Scientist: The target is a hemerythrin domain-containing protein from an unclassified Hydrogenophaga, possibly just one domain of it: MDNIYEALRESHETQRTLCRRLVRTKPEDPRAQEIFKELRIELAAHAAAEERYLYAQILFDDMGLDSSRHALHEHHEIDECVEALEEARNKPEAWPALAKKLSHEVHHHLREEERKFFQLSGKILSDRQKVSLASQYRSDLDRMREVVA

The starting design is a 67-residue minibinder: QKSMEERFEKIFKFLFDDGISDERFVKFLVNVFDRDFVEQFERYLEEKNGGNPEGKNIIELFLRFRR

The predicted pose of the binder on its target:
């Protein structure tokens, strides 16, 4: 039976793969822009769907509110890194450091979620919620990928 | 069990956290809650902090995202 954490981890693995490819691809290689486009889309779509179908679902539990705010801080930090890299599209000397910074912030956020946030939310959500939220998250992720592309 | 006002108070308590901008938090609320909830929360803010300089900034952000 699928659950919300399995669904989230699939996007996390996609994000990790794209981050690694981004960092190892030279800025002058046209694949760098295509990889960044894919990563930007996945990051934005994942964040929107995760906010709806994980963060919002635990928001009114005392520990869920605090954890969700911390996770939102990290989404904001990632947003800033994406914006900085967008601004560097025509600045090949600045691009590698900014790509590494984005990758670092993404990896840090995903590790924190998988180690701490998932466990905390697992104590708040019922088993039935974990199953039903998976399909909702997957549907919204697919929709948001189209919206943000 | 929790009343809507208790939910609004929890959200309000964390509106001014130094680690996240008010804009990002408002975007989150607009993204995850339906229009009716957001409109009710906006009215809650106006009643509680409409004359308060800190509350006015948040209300202006909600108006911006709703246009």
């Amino acid at each position: 039976m699928d659950n919300i954490y399995e669904a989230l981890r699939e996007s996390h693995e996609t994000q990790r793969t794209l981050c690694r490819r981004l960092v190892r691809t030279k800025p002058e290689d046209p694949r760098a822009q295509e990889i960044f486009k894919e990563l930007r889309i996945e990051l934005a779509a994942h964040a929107a769907a995760e906010e709806r179908y994980l963060y919002a679902q635990i928001l009114f539990d005392d520990m869920g509110l605090d954890s969700s705010r911390h996770a939102l801080h990290e989404h904001h930090e990632i947003d800033e890194c994406v914006e900085a890299l967008e601004e560097a599209r025509n600045k090949p000397e600045a691009w590698p450091a900014l790509a590494k910074k984005l990758s670092h912030e993404v990896h840090h956020h995903l590790r924190e979620e998988e180690r701490k946030f998932f466990q905390l939310s697992g104590k708040i959500l019922s088993d039935r919620q974990k199953v039903s939220l998976a399909s909702q998250y997957r549907s919204d992720l697919d929709r948001m990928r189209e919206v943000v592309a | 069990q929790k009343s809507m006002e208790e939910r609004f108070e929890k959200i309000f308590k964390f509106l001014f956290d130094d680690g996240i901008s008010d804009e990002r938090f408002v975007k989150f609320l607009v993204n995850v809650f339906d229009r009716d909830f957001v409109e009710q929360f906006e009215r809650y803010l106006e009643e509680k902090n409409g004359g308060n300089p800190e509350g006015k900034n948040i209300i202006e952000l909600f108006l911006r995202f709703r246009r």

What is the site like?

Colleague: It is mostly helical. The target offers a hydrophobic stretch of Tyr55, Ala56, Leu59, Phe60, Leu65 and Leu72, alongside polar residues such as Glu51, Arg52, Asp62, Arg69, His73, His76 and Asp79. The binder meets it mainly with its first two helices and the loop between them. The structures and changes in binding all come from computer predictions, with nothing measured in a lab. Each variant is compared with the working design and replaces it only by ranking better.

Scientist: Start with K2L and V38T. The binder's Lys2 grazes target Phe60, while Val38, in helix 3, has no lasting contact.

Colleague: This variant ranks better and becomes the working design. Leu2 rests against Phe60, and binder Asn31 gains hydrogen bonds to target Glu51 and the Ala48 backbone. Leucine plausibly suits an aromatic neighbor better than lysine does, though Thr38, still off the interface, could contribute.

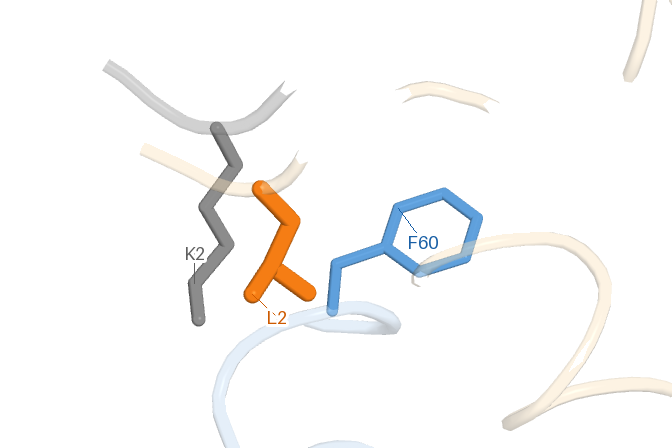
K2L beside target Phe60, with the old side chain gray, the new one orange and target residues blue. Throughout, dashed lines are the polar contacts of just the one model drawn; the discussion ignores those that don't recur across predictions.

Scientist: What about S21H? That loop serine only brushes target His76.

Colleague: It is expected to help, so it stays. His21 has no stable hold on the target, but binder Phe14 and Asp17 pick up contacts with target Arg69, while Asn31 loses its new bonds. The benefit may come indirectly, through the loop's shape.

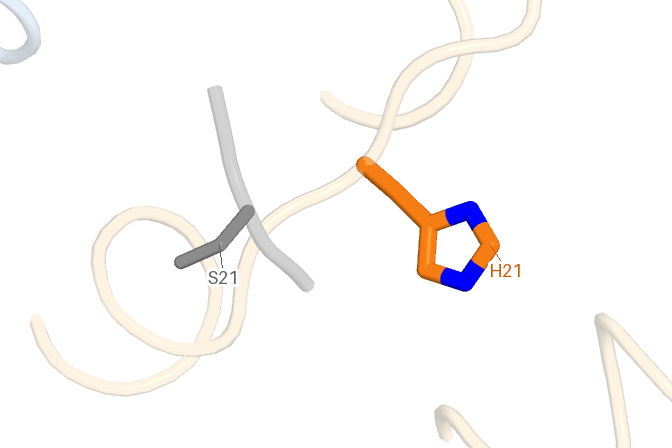
S21H, with the old binder overlaid on the new pose and no target residue near enough to draw.

Scientist: And E23Y with Y44F? Neither position, in helices 2 and 3, engages the target.

Colleague: The pair ranks far worse. The new residues also stay off the target, yet binder Phe14 loses target Leu59 and Leu72. The contacts don't explain how either mutation causes that.

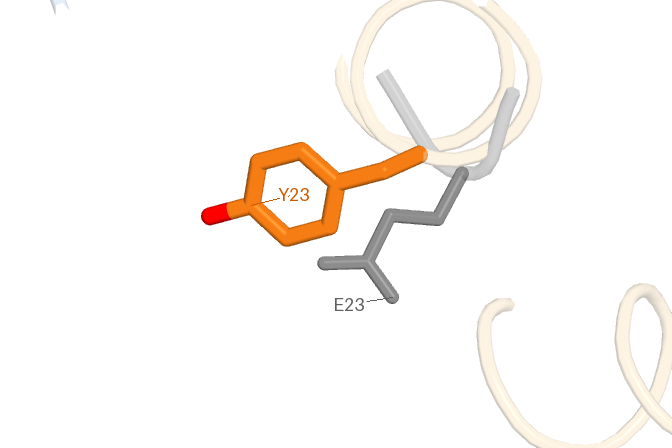
E23Y, with no target residue within drawing range.

Scientist: Next, F14L and E42I. In helix 1, Phe14 lies against target Leu59, Leu65, Arg69 and Leu72, with a backbone hydrogen bond to Arg69. Glu42 is off the interface.

Colleague: Together they are expected to hurt. Leu14 keeps only its packing with Leu65 and Arg69, and Ile42 adds no contact. Leucine may be too small to span the patch, although this variant can't separate the mutations.

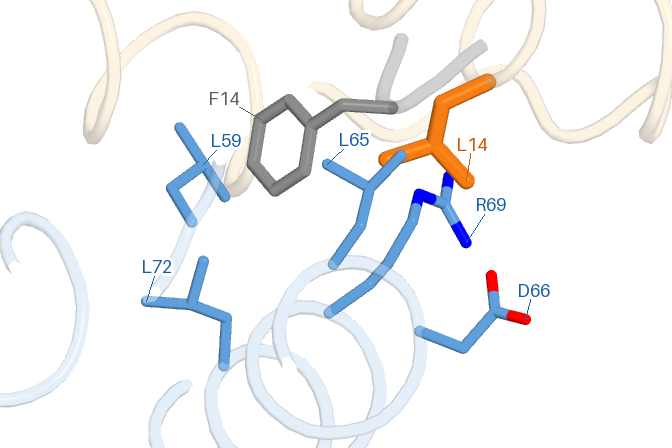
F14L among target Leu59, Leu65, Arg69 and Leu72.

Scientist: How does R24L fare? Here Arg24, in helix 2, leans on target His76.

Colleague: It ranks worse. Leu24 touches target His73 and His76, but binder Phe14 loses Leu59, Leu72 and its bond to Arg69. With target Glu51 and Asp79 nearby, a positive side chain probably fits better.

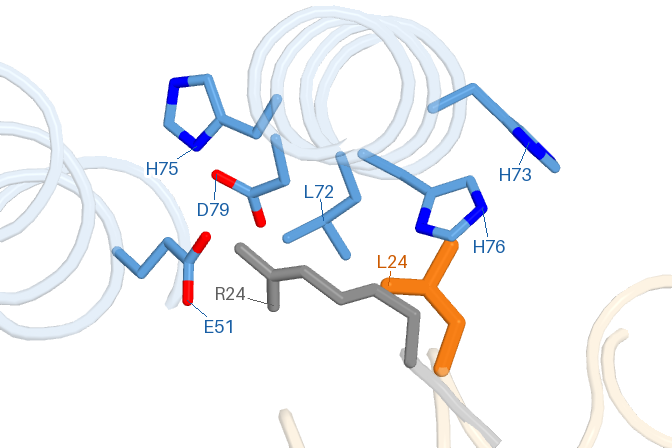
R24L near target Glu51, His73, His76 and Asp79.

Scientist: Take R7K with L61E. Arg7 in helix 1 sits against target Phe60, and Leu61 in helix 4 doesn't engage the target.

Colleague: That ranks better, and both join the working design. Lys7 keeps the Phe60 contact and Glu61 makes none. Elsewhere, binder Asp22 now hydrogen-bonds to target His73 and His76. Those bonds may account for the gain, but neither mutation can be credited alone.

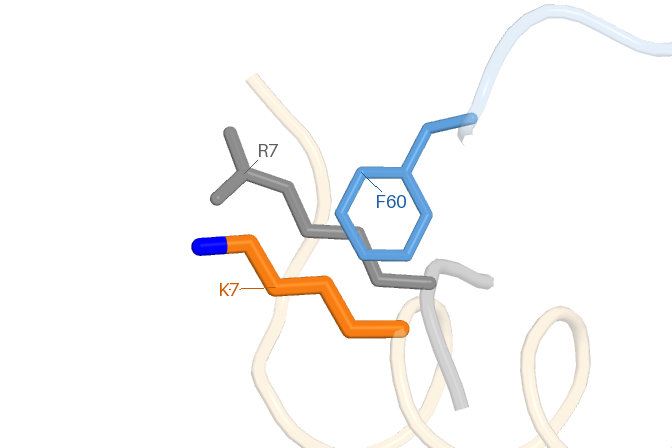
R7K next to target Phe60.

Scientist: Then R24I? Arg24 now forms salt bridges with target Glu51 and Asp79 and contacts Leu72 and His76.

Colleague: Isoleucine is expected to hurt. It touches Leu72, His73 and His76 but cannot form salt bridges, and binder Lys27 also loses its bridge to Asp79. As with leucine, hydrophobic contact seems a poor substitute for charge here.

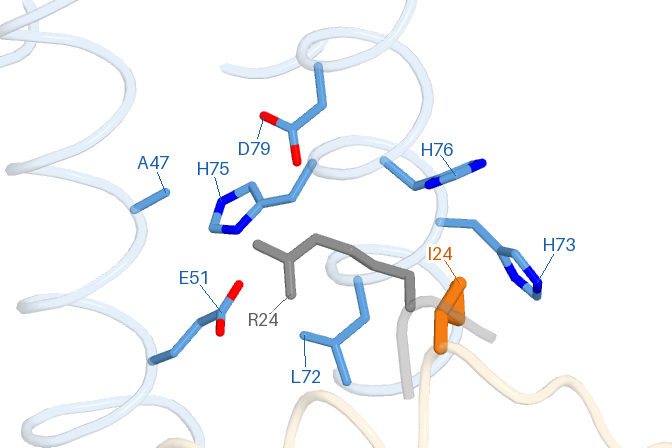
R24I facing target Glu51, Leu72, His76 and Asp79.

Scientist: What happens with F25L? This helix 2 phenylalanine lies against target Arg69 and Leu72.

Colleague: The variant ranks worse. Leu25 keeps both neighbors, but binder Asp22 loses its bonds to the target histidines. The larger ring may help hold the adjoining loop in position.

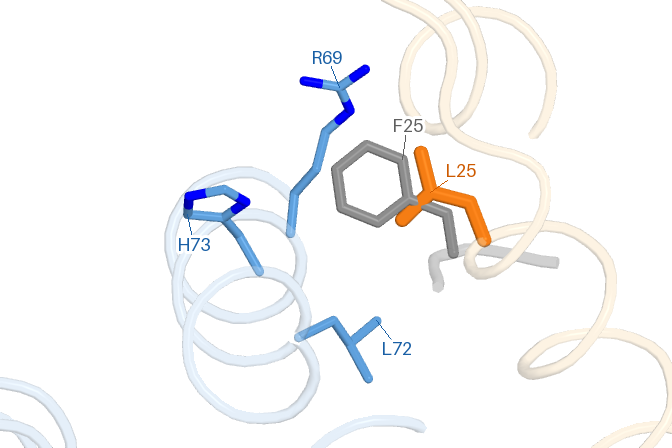
F25L beside target Arg69, Leu72 and His73.

Scientist: Consider F16Y and V32R. Phe16 skims target Arg69, and Val32 nestles against target Glu51, Arg52 and Ala56.

Colleague: This combination is expected to hurt badly. Tyr16 still only skims Arg69. Arg32 bonds to the Arg52 backbone but loses Glu51, and binder Asp22 again loses its histidine bonds. A long, positive side chain beside Arg52 may be unfavorable, though the tyrosine could share the blame.

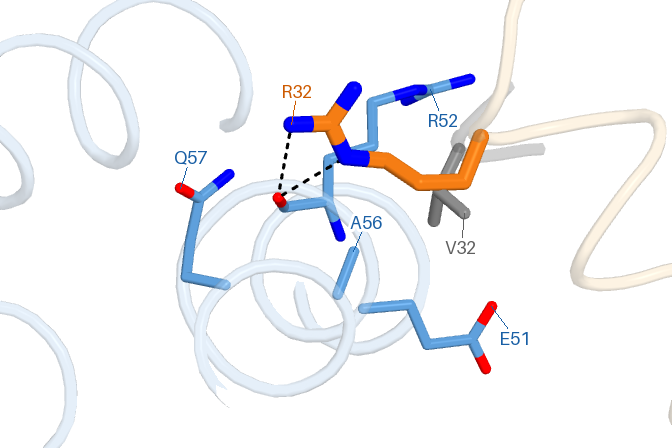
V32R near target Glu51, Arg52 and Ala56.

Scientist: And F14L with N31S? Phe14 covers its hydrophobic patch, while Asn31, in helix 2, hydrogen-bonds to target Glu51, Arg52 and the Ala48 backbone.

Colleague: They rank far worse. Leu14 retains only target Leu65, and Ser31 has no lasting contact. Serine is probably too short to reach asparagine's partners, so both positions lose contacts at once.

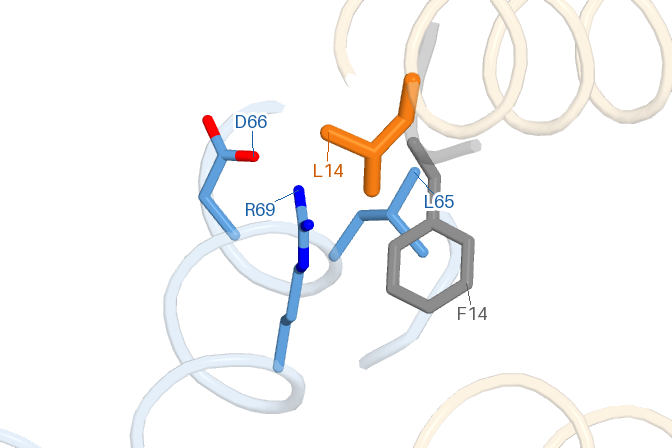
F14L near target Leu65, Asp66 and Arg69, with the old binder overlaid on the new pose.

Scientist: Suppose N31S comes with R24I, changing the residues that bond to target Arg52 and Asp79, and that both reach Glu51.

Colleague: The result ranks far worse. The binder settles into a different position, Ile24 lacks the salt bridges, and Ser31 disengages. The drop exceeds that of R24I alone, suggesting that Asn31 matters in its own right.

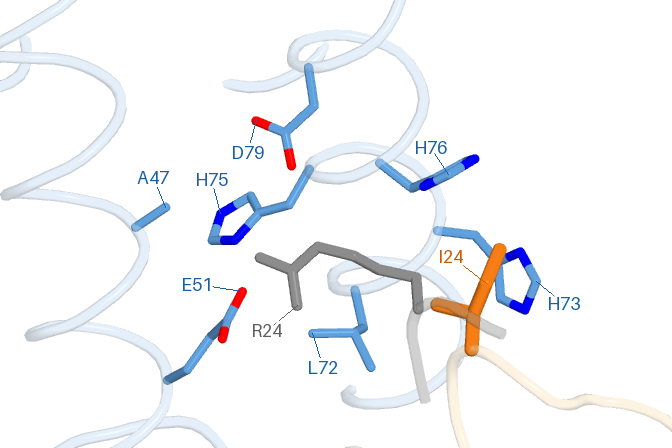
R24I among target Glu51, Leu72, His76 and Asp79.

Scientist: What of F14L with I58F? Phe14 spans target Leu59 to Leu72, whereas Ile58 in helix 4 is off the interface.

Colleague: They are expected to hurt a great deal. Leu14 again misses Leu59 and Leu72, and Phe58 stays clear of the target. The lost ring is a likely cause, but an effect of Phe58 on the fold is possible.

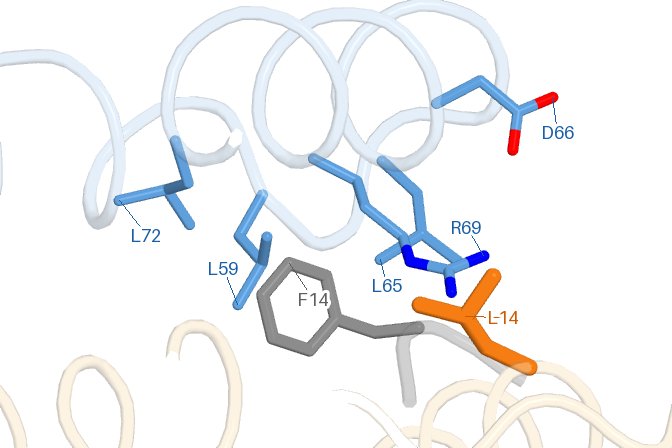
F14L with target Leu59, Leu65, Arg69 and Leu72.

Scientist: How about K10R and E23Q? Lys10 in helix 1 touches target Phe60 and forms a salt bridge with Asp62. Glu23 just grazes target His76.

Colleague: This one ranks far worse. Arg10 keeps those contacts and adds target Leu65 and a bond to the Phe60 backbone, while Gln23 disengages. However, binder Arg24 loses Glu51 and Leu72, and Asp22 loses its His73 bond. Those losses may outweigh the local gains. Both variants replacing Glu23 fare badly, but neither isolates it.

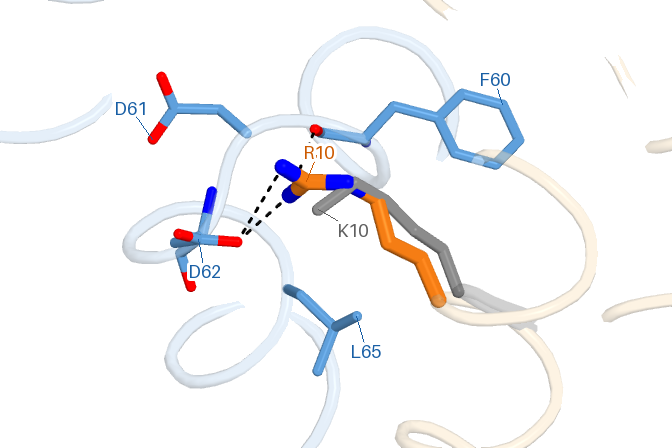
K10R beside target Phe60, Asp62 and Leu65.

Scientist: Now D22N and L29P. The loop's Asp22 bonds to target His73 and His76, and Leu29 in helix 2 lightly touches target Leu59.

Colleague: The expected harm is large. The binder repositions, leaving Asn22 brushing target Glu51 and Leu72, and Pro29 brushing Arg52. Binder Phe14 slides toward target Tyr55 and Ala56. Proline lacks the backbone hydrogen a helix needs and may distort helix 2, though losing the aspartate could also matter.

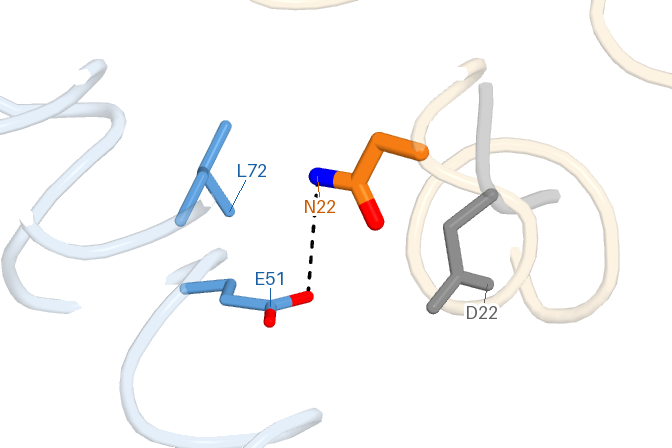
D22N near target Glu51 and Leu72, with the old binder overlaid on the new pose.

Scientist: And F14L by itself, at the position touching target Leu59, Leu65, Arg69 and Leu72?

Colleague: Alone, it ranks far worse. Leu14 loses Leu59, Leu72 and the Arg69 bond, and binder Asp17 and Ile20 lose their backbone bonds to Arg69 too. So this mutation suffices for a drop. The ring probably both fills the patch and steadies the loop against Arg69.

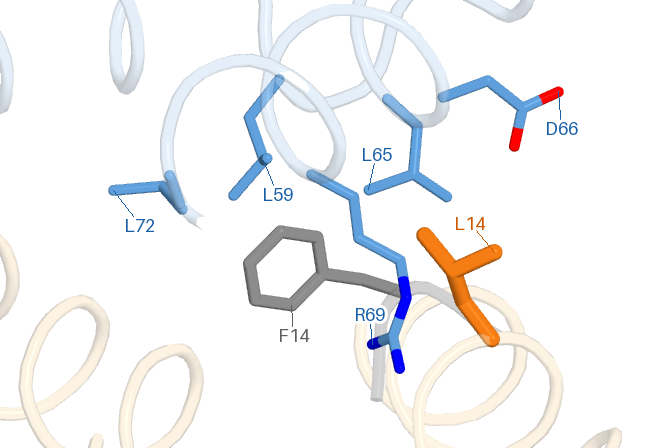
F14L set against target Leu59, Leu65, Arg69 and Leu72.

Scientist: What about D17G with N31D? The loop's Asp17 holds target Arg69 but sits near the like-charged Asp66. Asn31 bonds to target Ala48, Glu51 and Arg52.

Colleague: They are expected to hurt severely. Gly17 loses contact, and Asp31 only grazes Arg52. Glycine may loosen the loop, while aspartate lacks asparagine's hydrogen-bond donor and may be repelled by Glu51. Their separate effects are unresolved.

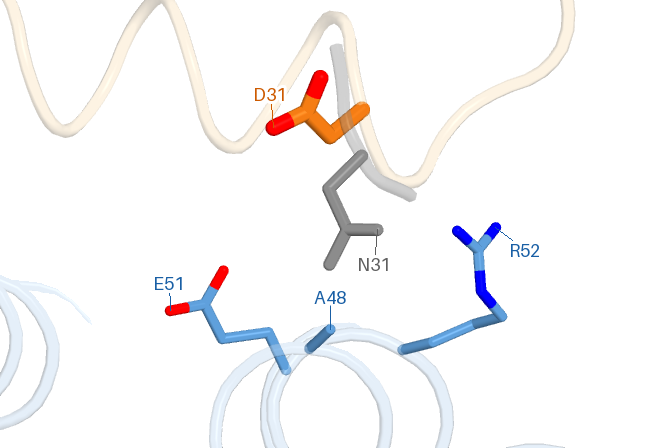
N31D beside target Ala48, Glu51 and Arg52.

Scientist: Which design comes out best overall?

Colleague: The one carrying K2L, R7K, S21H, V38T and L61E. It ranks far better than the start, with a confidently predicted interface: QLSMEEKFEKIFKFLFDDGIHDERFVKFLVNVFDRDFTEQFERYLEEKNGGNPEGKNIIEEFLRFRR

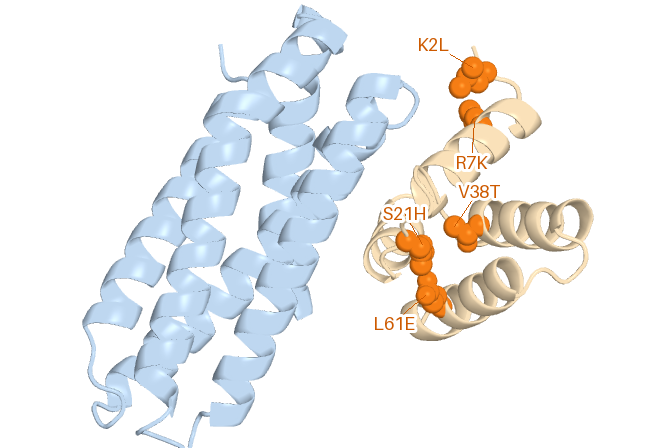
The final complex, with the target pale blue, the binder pale orange and side chains that differ from the start as orange spheres.

Scientist: So what does this target want from a binder?

Colleague: The predictions favor a hydrophobic center with matching polar groups around it. On the binder, Phe14 and Phe25 do better than leucine near target Arg69 and Leu72. Phe28 covers target Tyr55 and Leu59, while Leu2, Lys7, Ile11 and Phe33 surround target Phe60, although these contacts are not tested individually.

At the edges, the predictions favor binder Arg24 facing target Glu51 and Asp79, and Asn31 bonding to target Ala48, Glu51 and Arg52. With less certainty, they support keeping binder Lys10 by target Asp62, Asp17 by Arg69, Asp22 by the histidines, and a compact Val32 by Ala56.

They argue against shrinking those phenylalanines, making position 24 hydrophobic, shortening or charging Asn31, and probably putting proline in helix 2. Positions off the interface also deserve care, since changing them can shift the predicted contacts elsewhere.